Engineer: The target is UPF0102 protein GX096_11730 from a Clostridiales bacterium: MNNERITPYAKGILGESRACEYLCQRGMTPLFQRVHSPFGEIDLVMMDQDILVMAEVKTREKATLESAMLSITPAKQKRLVLTARHFLGEHAEYAEHMVRFDIVLITKEGIYHLPNAFEA

The starting binder is a nanobody: QVQLVESGGGLVQPGGSLRLSCVDSRSISNAIIMNWYRQAPGKERELVAALIRSGEAGYADSVKGRFTISRDNAKNTVYLQMRDLKPEDTAVYYCNLPPAGSRGPAPWGQGTQVTVSS

Computed backbone of the complex, before any changes:
């Protein structure tokens, strides 16, 4: 039994759990969920080989990756970057890793992953 | 080797209750998310409950208010308390506990059968 036989759509914590499992099936390592800072929150922190991945999970009944990318405004991007820097200040063990920001889009039709959705 | 063991399933009448257990030989304390899934014959596996390390839980709309996920770290066990069971809850129930820092997908156990019929 694998992730392709699991219903994709889920919201809130269930959506984050589905996204985590989806990324794990693609070889990523889960590290943290719902990382908070004074600036915002990161839904999932994962490791992809030697890259520290900050993943934003979007749940929409219908959407495209393009529309999900557009919903992450420059202001939201800034808050995500500030939260990632705050996280790195608290976790020196990850200070030497490159950081990447990804989107995981959950729809009723499937789960879609956009690596490197924006540059910091 | 390392196995997840689900238990507590059975045959129950509509409106009944069951408490499922999930024991992982490795440790539940390292899981970032503790999940219960179910799969009815001929259907896709469905995530029905999740509990994150902070203690916050989420539920599928179909079970919200009837199912409660919980854990007992001392017993290395995750629970799914199911109340007001309905025929549509009939399925094999699986737990899945992705450990922090471990690469790749968390393994699946054998599951435990829940059958709700009069």
């Amino acid at each position: 039994m694998n992730n392709e036989r699991i219903t994709p759509y889920a919201k809130g914590i269930l959506g984050e759990s589905r996204a985590c499992e989806y990324l794990c099936q693609r070889g990523m390592t889960p590290l943290f969920q719902r990382v908070h800072s004074p600036f915002g929150e990161i839904d999932l922190v994962m490791m992809d080989q030697d890259i520290l991945v900050m993943a934003e999970v979007k749940t929409r009944e219908k959407a495209t990756l393009e529309s999900a990318m557009l919903s992450i405004t420059p202001a939201k991007q800034k808050r995500l970057v500030l939260t990632a820097r705050h996280f790195l200040g608290e976790h020196a063990e990850y200070a030497e890793h490159m950081v990447r920001f990804d989107i995981v889009l959950i729809t009723k039709e499937g789960i879609y992953h956009l690596p490197n959705a924006f540059e910091a | 080797q390392v196995q997840l063991v689900e238990s507590g399933g059975g045959l129950v009448q509509p409106g009944g209750s069951l408490r499922l257990s999930c024991v992982d030989s490795r440790s539940i304390s390292n899981a970032i998310i503790m999940n219960w899934y179910r799969q009815a014959p001929g259907k896709e596996r469905e995530l029905v409950a999740a509990l994150i390390r902070s203690g916050e839980a989420g539920y599928a709309d179909s079970v919200k208010g009837r199912f409660t996920i919980s854990r007992d770290n001392a017993k290395n066990t995750v629970y799914l308390q199911m109340r007001d069971l309905k025929p549509e809850d009939t399925a094999v129930y699986y737990c899945n506990l992705p450990p922090a820092g471990s690469r790749g997908p968390a393994p699946w156990g054998q599951g435990t059968q829940v059958t709700v019929s009069s």

How does it sit?

Analyst: Numbering sequentially along each chain, its CDR1 residues Ile32, Ile33 and Asn35 cover target Ser17, Cys20 and Pro30. In CDR2, Ile52 and Glu56 meet target Arg34, while CDR3 reaches target Gln25 and Pro30. The framework holds target Arg5 to Thr7 and the nearby helix. All structures are computed, and binding changes reflect a model's assessment of each interface rather than measurements.

Engineer: Suppose the first step puts alanine in place of binder Gly58. Is that an upgrade?

Analyst: No, a predicted downgrade. This CDR2 position goes from grazing target Ile13 and Leu14 to packing against them, but the pose shifts and framework contacts with target Arg5 and Ile6 are lost. Perhaps even a methyl crowds this spot.

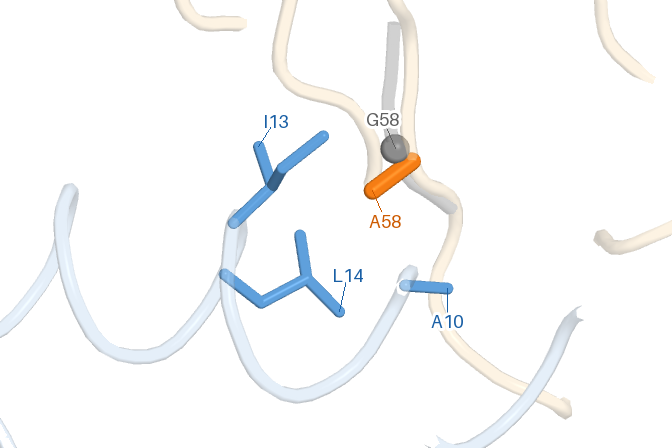
Alanine in place of Gly58 near target Ile13 and Leu14, with the old residue gray, the new orange and the target blue. Each close-up shows one of several predicted models, with close polar atoms joined by dashes; only those that persist from model to model count as bonds in the text.

Engineer: Is histidine in place of Pro98, with arginine in place of Pro99, beneficial, detrimental or neutral?

Analyst: Beneficial in the prediction, so both CDR3 substitutions enter the incumbent, our best design so far. Pro98 has no steady contact, whereas His98 lies against target Cys20, Glu21 and Cys24 and hydrogen-bonds to that glutamate, which loses its bond to binder Tyr37. Position 99 only brushes target Pro30 either way. Histidine looks the likelier contributor, but this step cannot separate them.

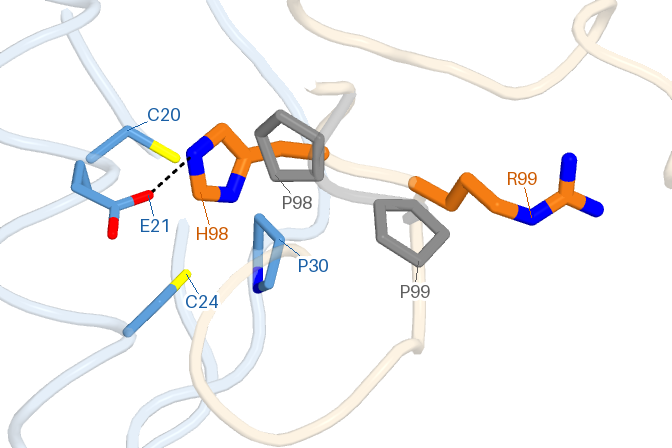
Histidine and arginine in place of Pro98 and Pro99, near target Cys20, Glu21, Cys24 and Pro30.

Engineer: Does glutamate in place of Ile52 improve binding?

Analyst: No, predicted binding worsens. It keeps contact with target Ile13 and Gln33 and trades packing against target Arg34 for a salt bridge. However, it sits near target Glu16, and repulsion may outweigh that gain.

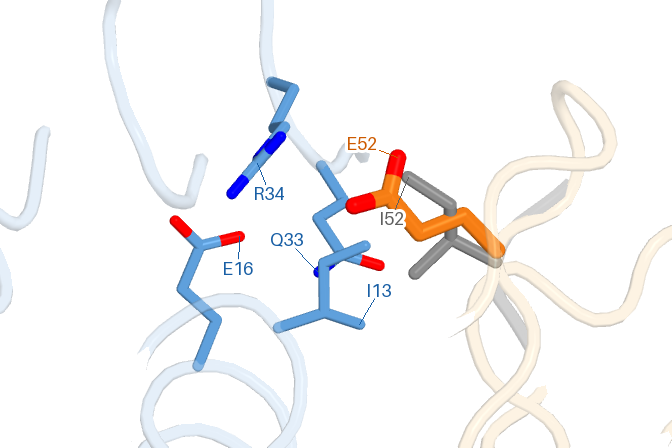
Glutamate in place of Ile52, near target Ile13, Glu16, Gln33 and Arg34.

Engineer: A colleague expects weaker binding from glutamate in place of Ile32 with lysine in place of Ile33. Do you agree?

Analyst: Yes, it is predicted to be far weaker. The isoleucines cover a largely nonpolar patch including target Cys20, Pro30, Leu31 and Phe32. Charges plausibly suit it poorly, but the variant cannot be placed reliably, so its contacts are unknown.

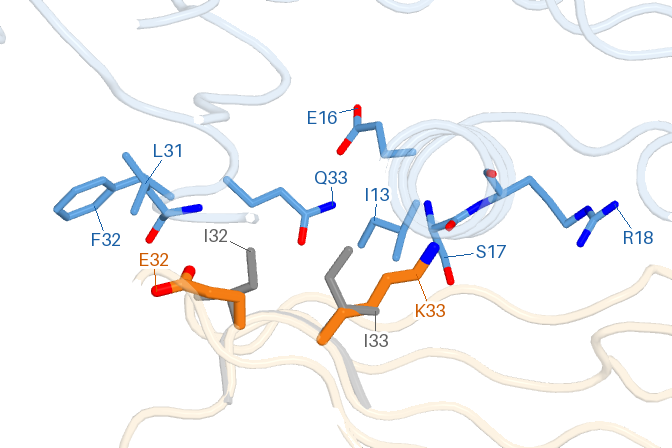
Glutamate and lysine in place of Ile32 and Ile33, overlaid on the earlier pose near target Ser17, Leu31 and Phe32.

Engineer: Would methionine in place of Ile32, with leucine in place of Ala50, be an upgrade?

Analyst: No, a large modelled downgrade. Position 32 exchanges target Leu31 for target Gln33, while CDR2's position 50 goes from skimming target Ile13 and Leu14 to resting on them. Either side chain may fit badly; the contacts don't explain so large a loss.

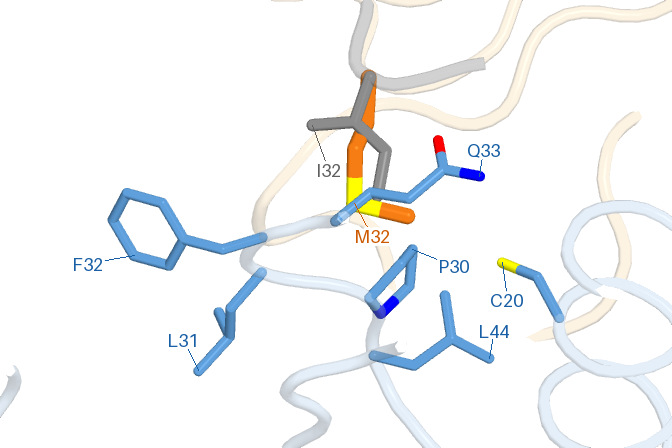
Methionine in place of Ile32, near target Pro30, Leu31, Phe32 and Gln33.

Engineer: How would you label asparagine in place of Ile33?

Analyst: Beneficial, as computed, and it joins the incumbent. Packing against target Ser17, Cys20 and Gln33 gives way to a hydrogen bond with that glutamine, and binder His98 gains contact with target Pro30. A small neutral amide seems well matched to the target's amide.

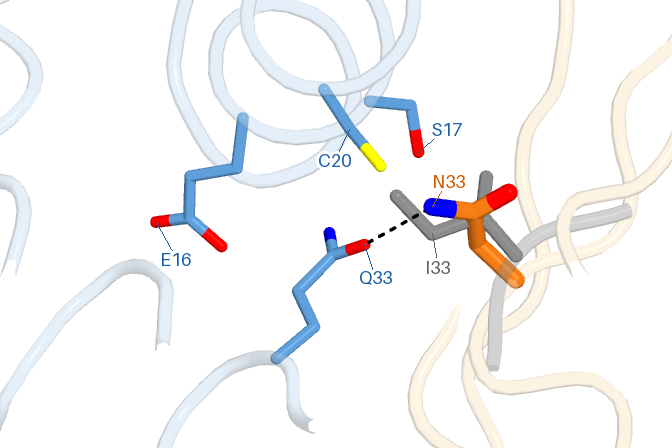
Asparagine in place of Ile33, near target Ser17, Cys20 and Gln33.

Engineer: Does aspartate in place of Tyr59, with arginine in place of His98, improve binding?

Analyst: No, modelled binding is worse. Position 59 in CDR2 hardly reaches target Leu14 either way. Arg98 forms a salt bridge with target Glu21 but leaves target Cys20. The pose shifts, and binder Ile32 loses target Leu31 and Phe32. Arginine may be too long, though either substitution could be responsible.

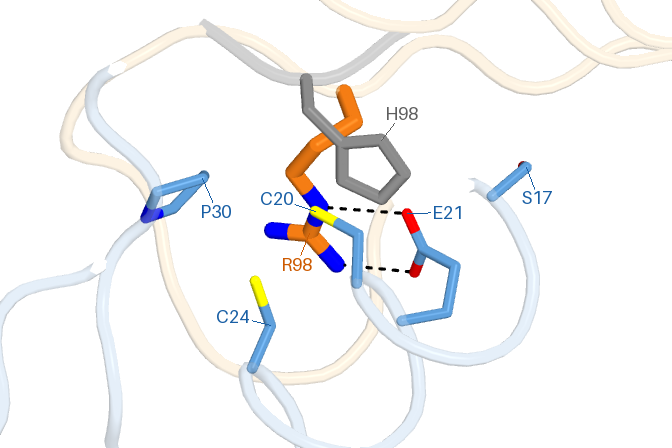
Arginine in place of His98, near target Cys20, Glu21, Cys24 and Pro30.

Engineer: My colleague thinks glycine in place of Ala100, with leucine in place of Gly101, weakens binding. Is that so?

Analyst: No, predicted binding is comparable, and the incumbent stays. Position 100 loses its packing against target Leu31, but position 101 keeps its hydrogen bond to target Pro30, a backbone link that needs no particular side chain.

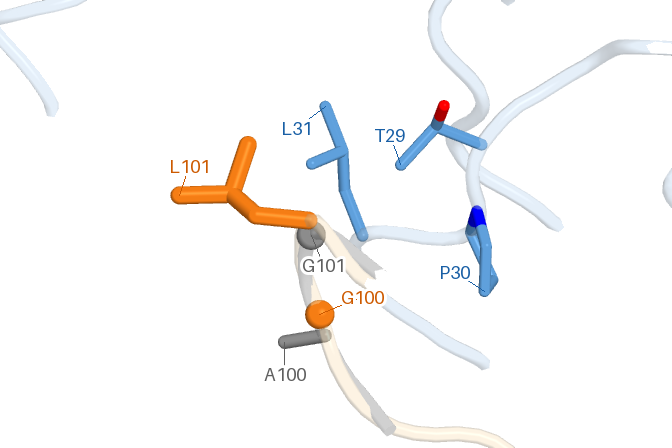
Glycine and leucine in place of Ala100 and Gly101, near target Thr29, Pro30 and Leu31.

Engineer: Suppose we have isoleucine in place of Asn35 and glycine in place of Asn96. An upgrade?

Analyst: No, a computed downgrade. Isoleucine cannot keep Asn35's hydrogen bond to target Ser17. In CDR3, position 96 loses its faint contact with target Glu21, and Pro105 leaves target Gln25. The missing bond is a plausible cause, though not an isolated one.

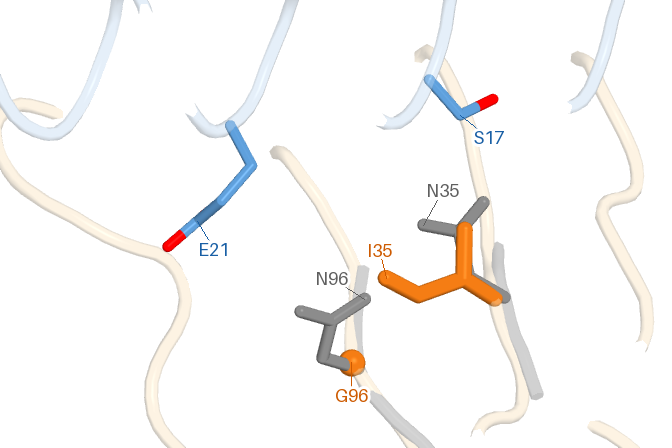
Isoleucine and glycine in place of Asn35 and Asn96, near target Ser17 and Glu21.

Engineer: Choose a label for serine in place of Asn33 with tyrosine in place of Glu56.

Analyst: Strongly detrimental, by prediction. Serine loses the hydrogen bond to target Gln33, and uncharged tyrosine loses the salt bridge to target Arg34. Some framework contacts with target Arg5 and Ile6 go too. Both substitutions may contribute.

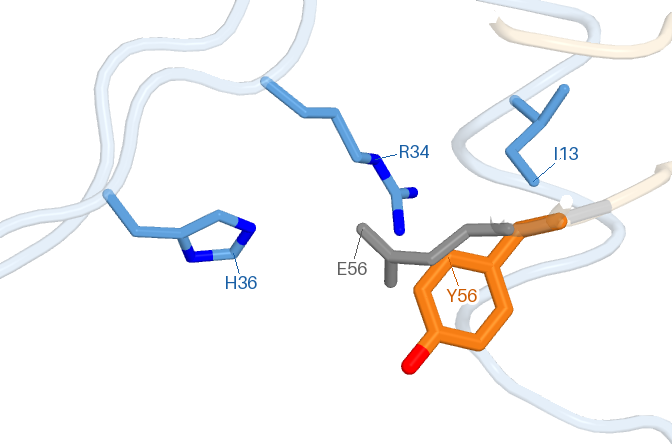
Tyrosine in place of Glu56, near target Ile13, Arg34 and His36.

Engineer: Does threonine in place of Asn33, with glycine in place of Pro105, help?

Analyst: No, expected binding is far worse. Threonine rests against target Ser17 and Cys20 instead of bonding to target Gln33. Glycine gives up proline's packing against target Gln25 and may loosen CDR3. The framework again loses contacts, and the blame cannot be divided.

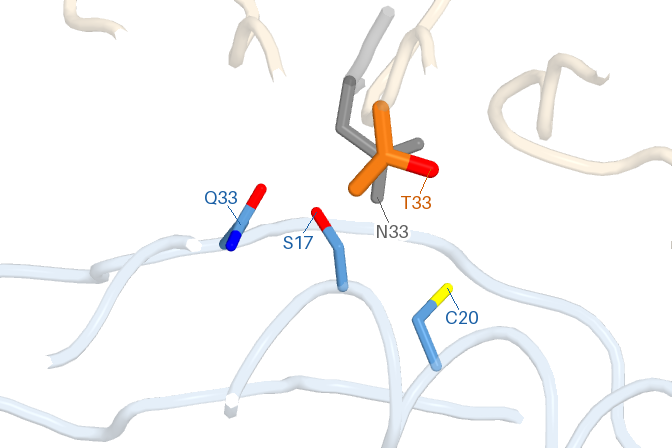
Threonine in place of Asn33, near target Ser17, Cys20 and Gln33.

Engineer: Is my colleague right that aspartate in place of Asn33 weakens binding?

Analyst: Yes, predicted binding falls sharply, with no reliable pose. Aspartate has asparagine's size, but its side chain cannot donate a hydrogen bond to target Gln33, and its charge may be repelled by target Glu16.

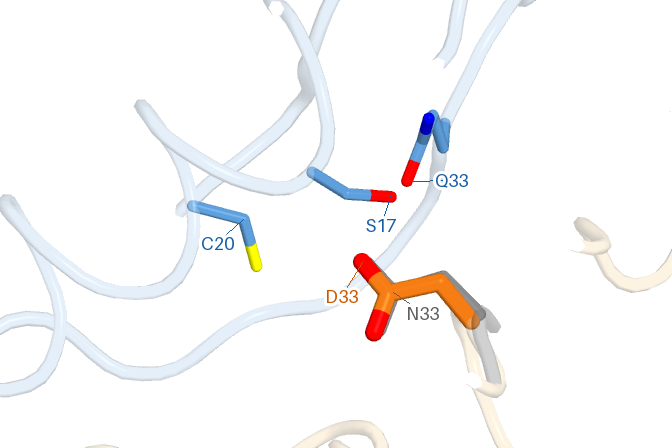
Aspartate in place of Asn33, overlaid on the earlier pose near target Ser17, Cys20 and Gln33.

Engineer: Would tyrosine in place of Asn33, with phenylalanine in place of Asn96, be an upgrade?

Analyst: No, a large predicted downgrade. Tyrosine trades asparagine's hydrogen bond for packing across target Glu16, Ser17, Cys20, Gln33 and Leu44, while Phe96 finds no steady partner. The pose moves and binder Ile32 leaves target Leu31 and Phe32, suggesting crowding.

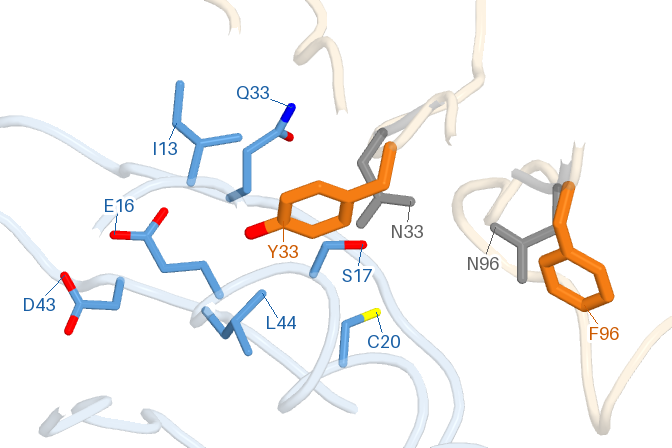
Tyrosine and phenylalanine in place of Asn33 and Asn96, with target Glu16, Cys20, Gln33 and Leu44.

Engineer: Which label fits valine in place of Arg99?

Analyst: Neutral in the model, so arginine stays. Both only graze target Pro30, which suggests that the earlier gain does not depend on arginine's charge.

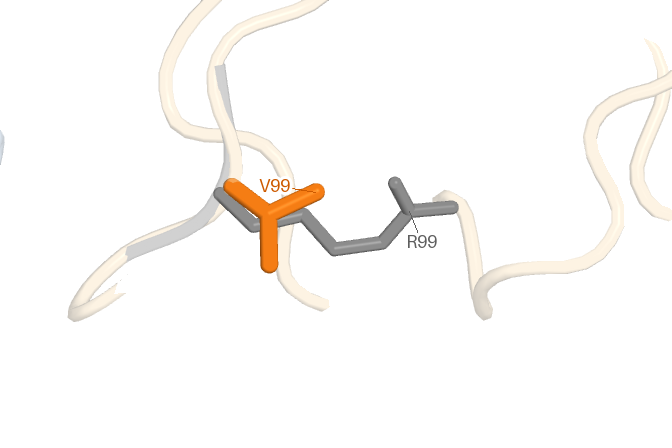
Valine in place of Arg99, with no target residue close enough to draw.

Engineer: Does tyrosine in place of Asn33 improve binding on its own?

Analyst: No, computed binding is worse. The ring again replaces asparagine's bond with broad packing, while binder Ile32 loses target Leu31 and Phe32 and binder His98 loses target Pro30. The drop is milder than with Phe96 present, implying that phenylalanine adds harm in that pairing.

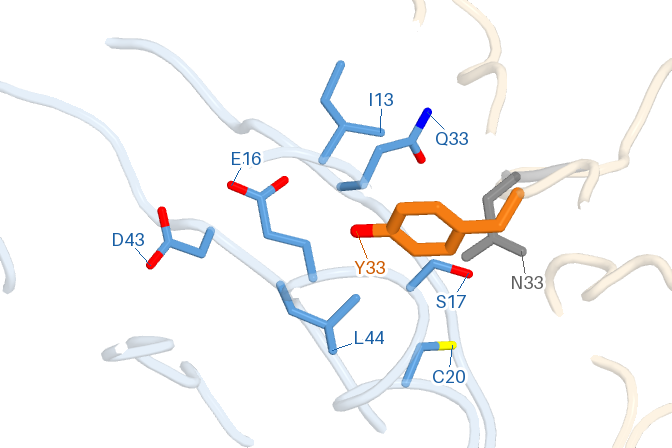
Tyrosine in place of Asn33, near target Glu16, Cys20, Gln33 and Leu44.

Engineer: My colleague suspects that glutamate in place of Ser102 weakens binding. Your view?

Analyst: No, modelled binding is similar, and the incumbent stands. Either residue merely skims target Thr29 and Pro30. Neighbouring CDR3 residues gain hydrogen bonds to the backbone of target Gly27 and Met28, without evident benefit.

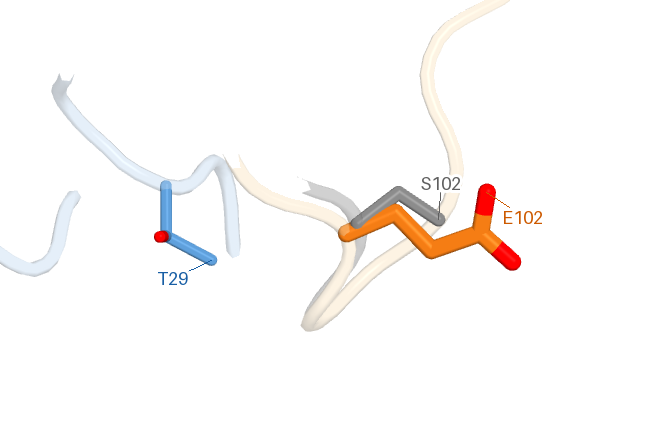
Glutamate in place of Ser102, near target Thr29.

Engineer: Suppose a step puts methionine in place of Ala57 and glutamine in place of Ser102. An upgrade?

Analyst: More of a wash, as predicted, and neither is kept. Despite the longer side chains, position 57 in CDR2 still only brushes target Ile13, and position 102 stays at the fringe of target Thr29 and Pro30.

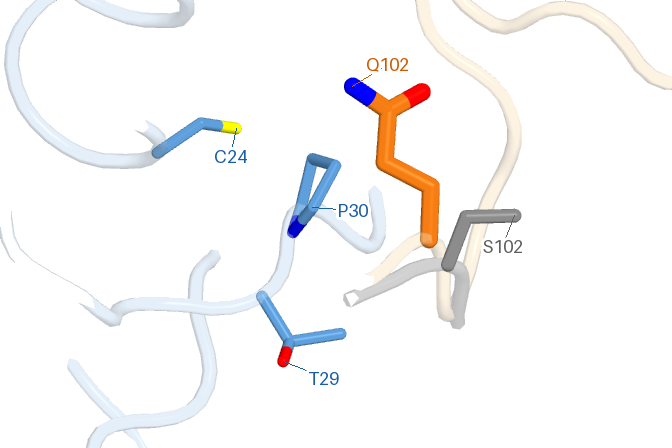
Glutamine in place of Ser102, near target Cys24, Thr29 and Pro30.

Engineer: Is asparagine in place of Gly101, with leucine in place of Ser102, beneficial, detrimental or neutral?

Analyst: Neutral by prediction, so neither carries forward. The backbone bond to target Pro30 persists, and leucine makes as little contact as serine. Binder Arg103 newly engages target Gly27, to no clear effect.

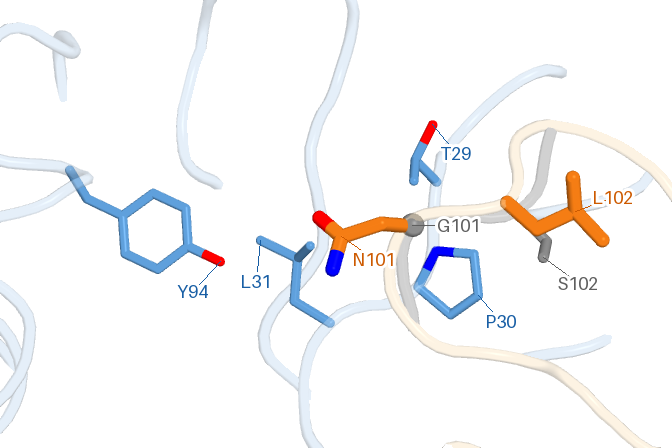
Asparagine and leucine in place of Gly101 and Ser102, near target Thr29, Pro30 and Leu31.

Engineer: Which design is best overall?

Analyst: The incumbent carrying Asn33, His98 and Arg99: QVQLVESGGGLVQPGGSLRLSCVDSRSISNAINMNWYRQAPGKERELVAALIRSGEAGYADSVKGRFTISRDNAKNTVYLQMRDLKPEDTAVYYCNLHRAGSRGPAPWGQGTQVTVSS

It is predicted to bind far better than the start, with a confidently modelled interface.

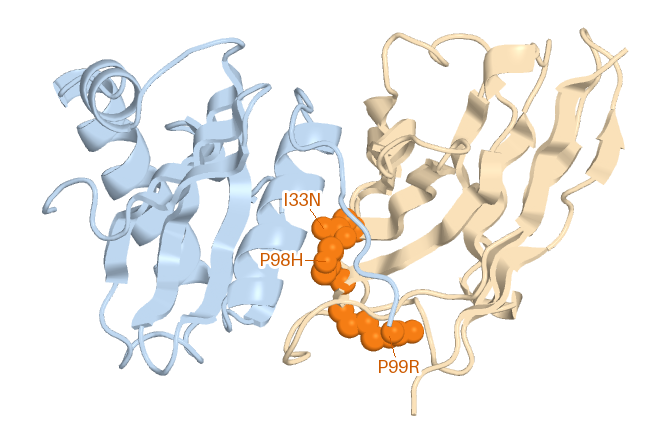
The final complex, with the target pale blue, the binder pale orange and the changed side chains as orange spheres.

Engineer: So what does this target want from a binder?

Analyst: The predictions favor a small neutral amide at binder position 33, bonding to target Gln33, and histidine at 98, lying against the helix at target Cys20, Glu21 and Cys24. They favor keeping hydrophobic Ile52 and tiny Gly58. Paired substitutions suggest, less directly, keeping Ile32 on the nonpolar patch, Asn35 for target Ser17, acidic Glu56 for target Arg34 and Pro105 for target Gln25.

They disfavor negative charge at binder positions 33 and 52, a bulky ring at 33, and changes that loosen the framework's hold on target Arg5 and Ile6. Binder positions 57 and 99 to 102 tolerate the substitutions tried. Added contacts alone are a poor guide, since several variants gain them while losing established ones and are predicted to bind worse.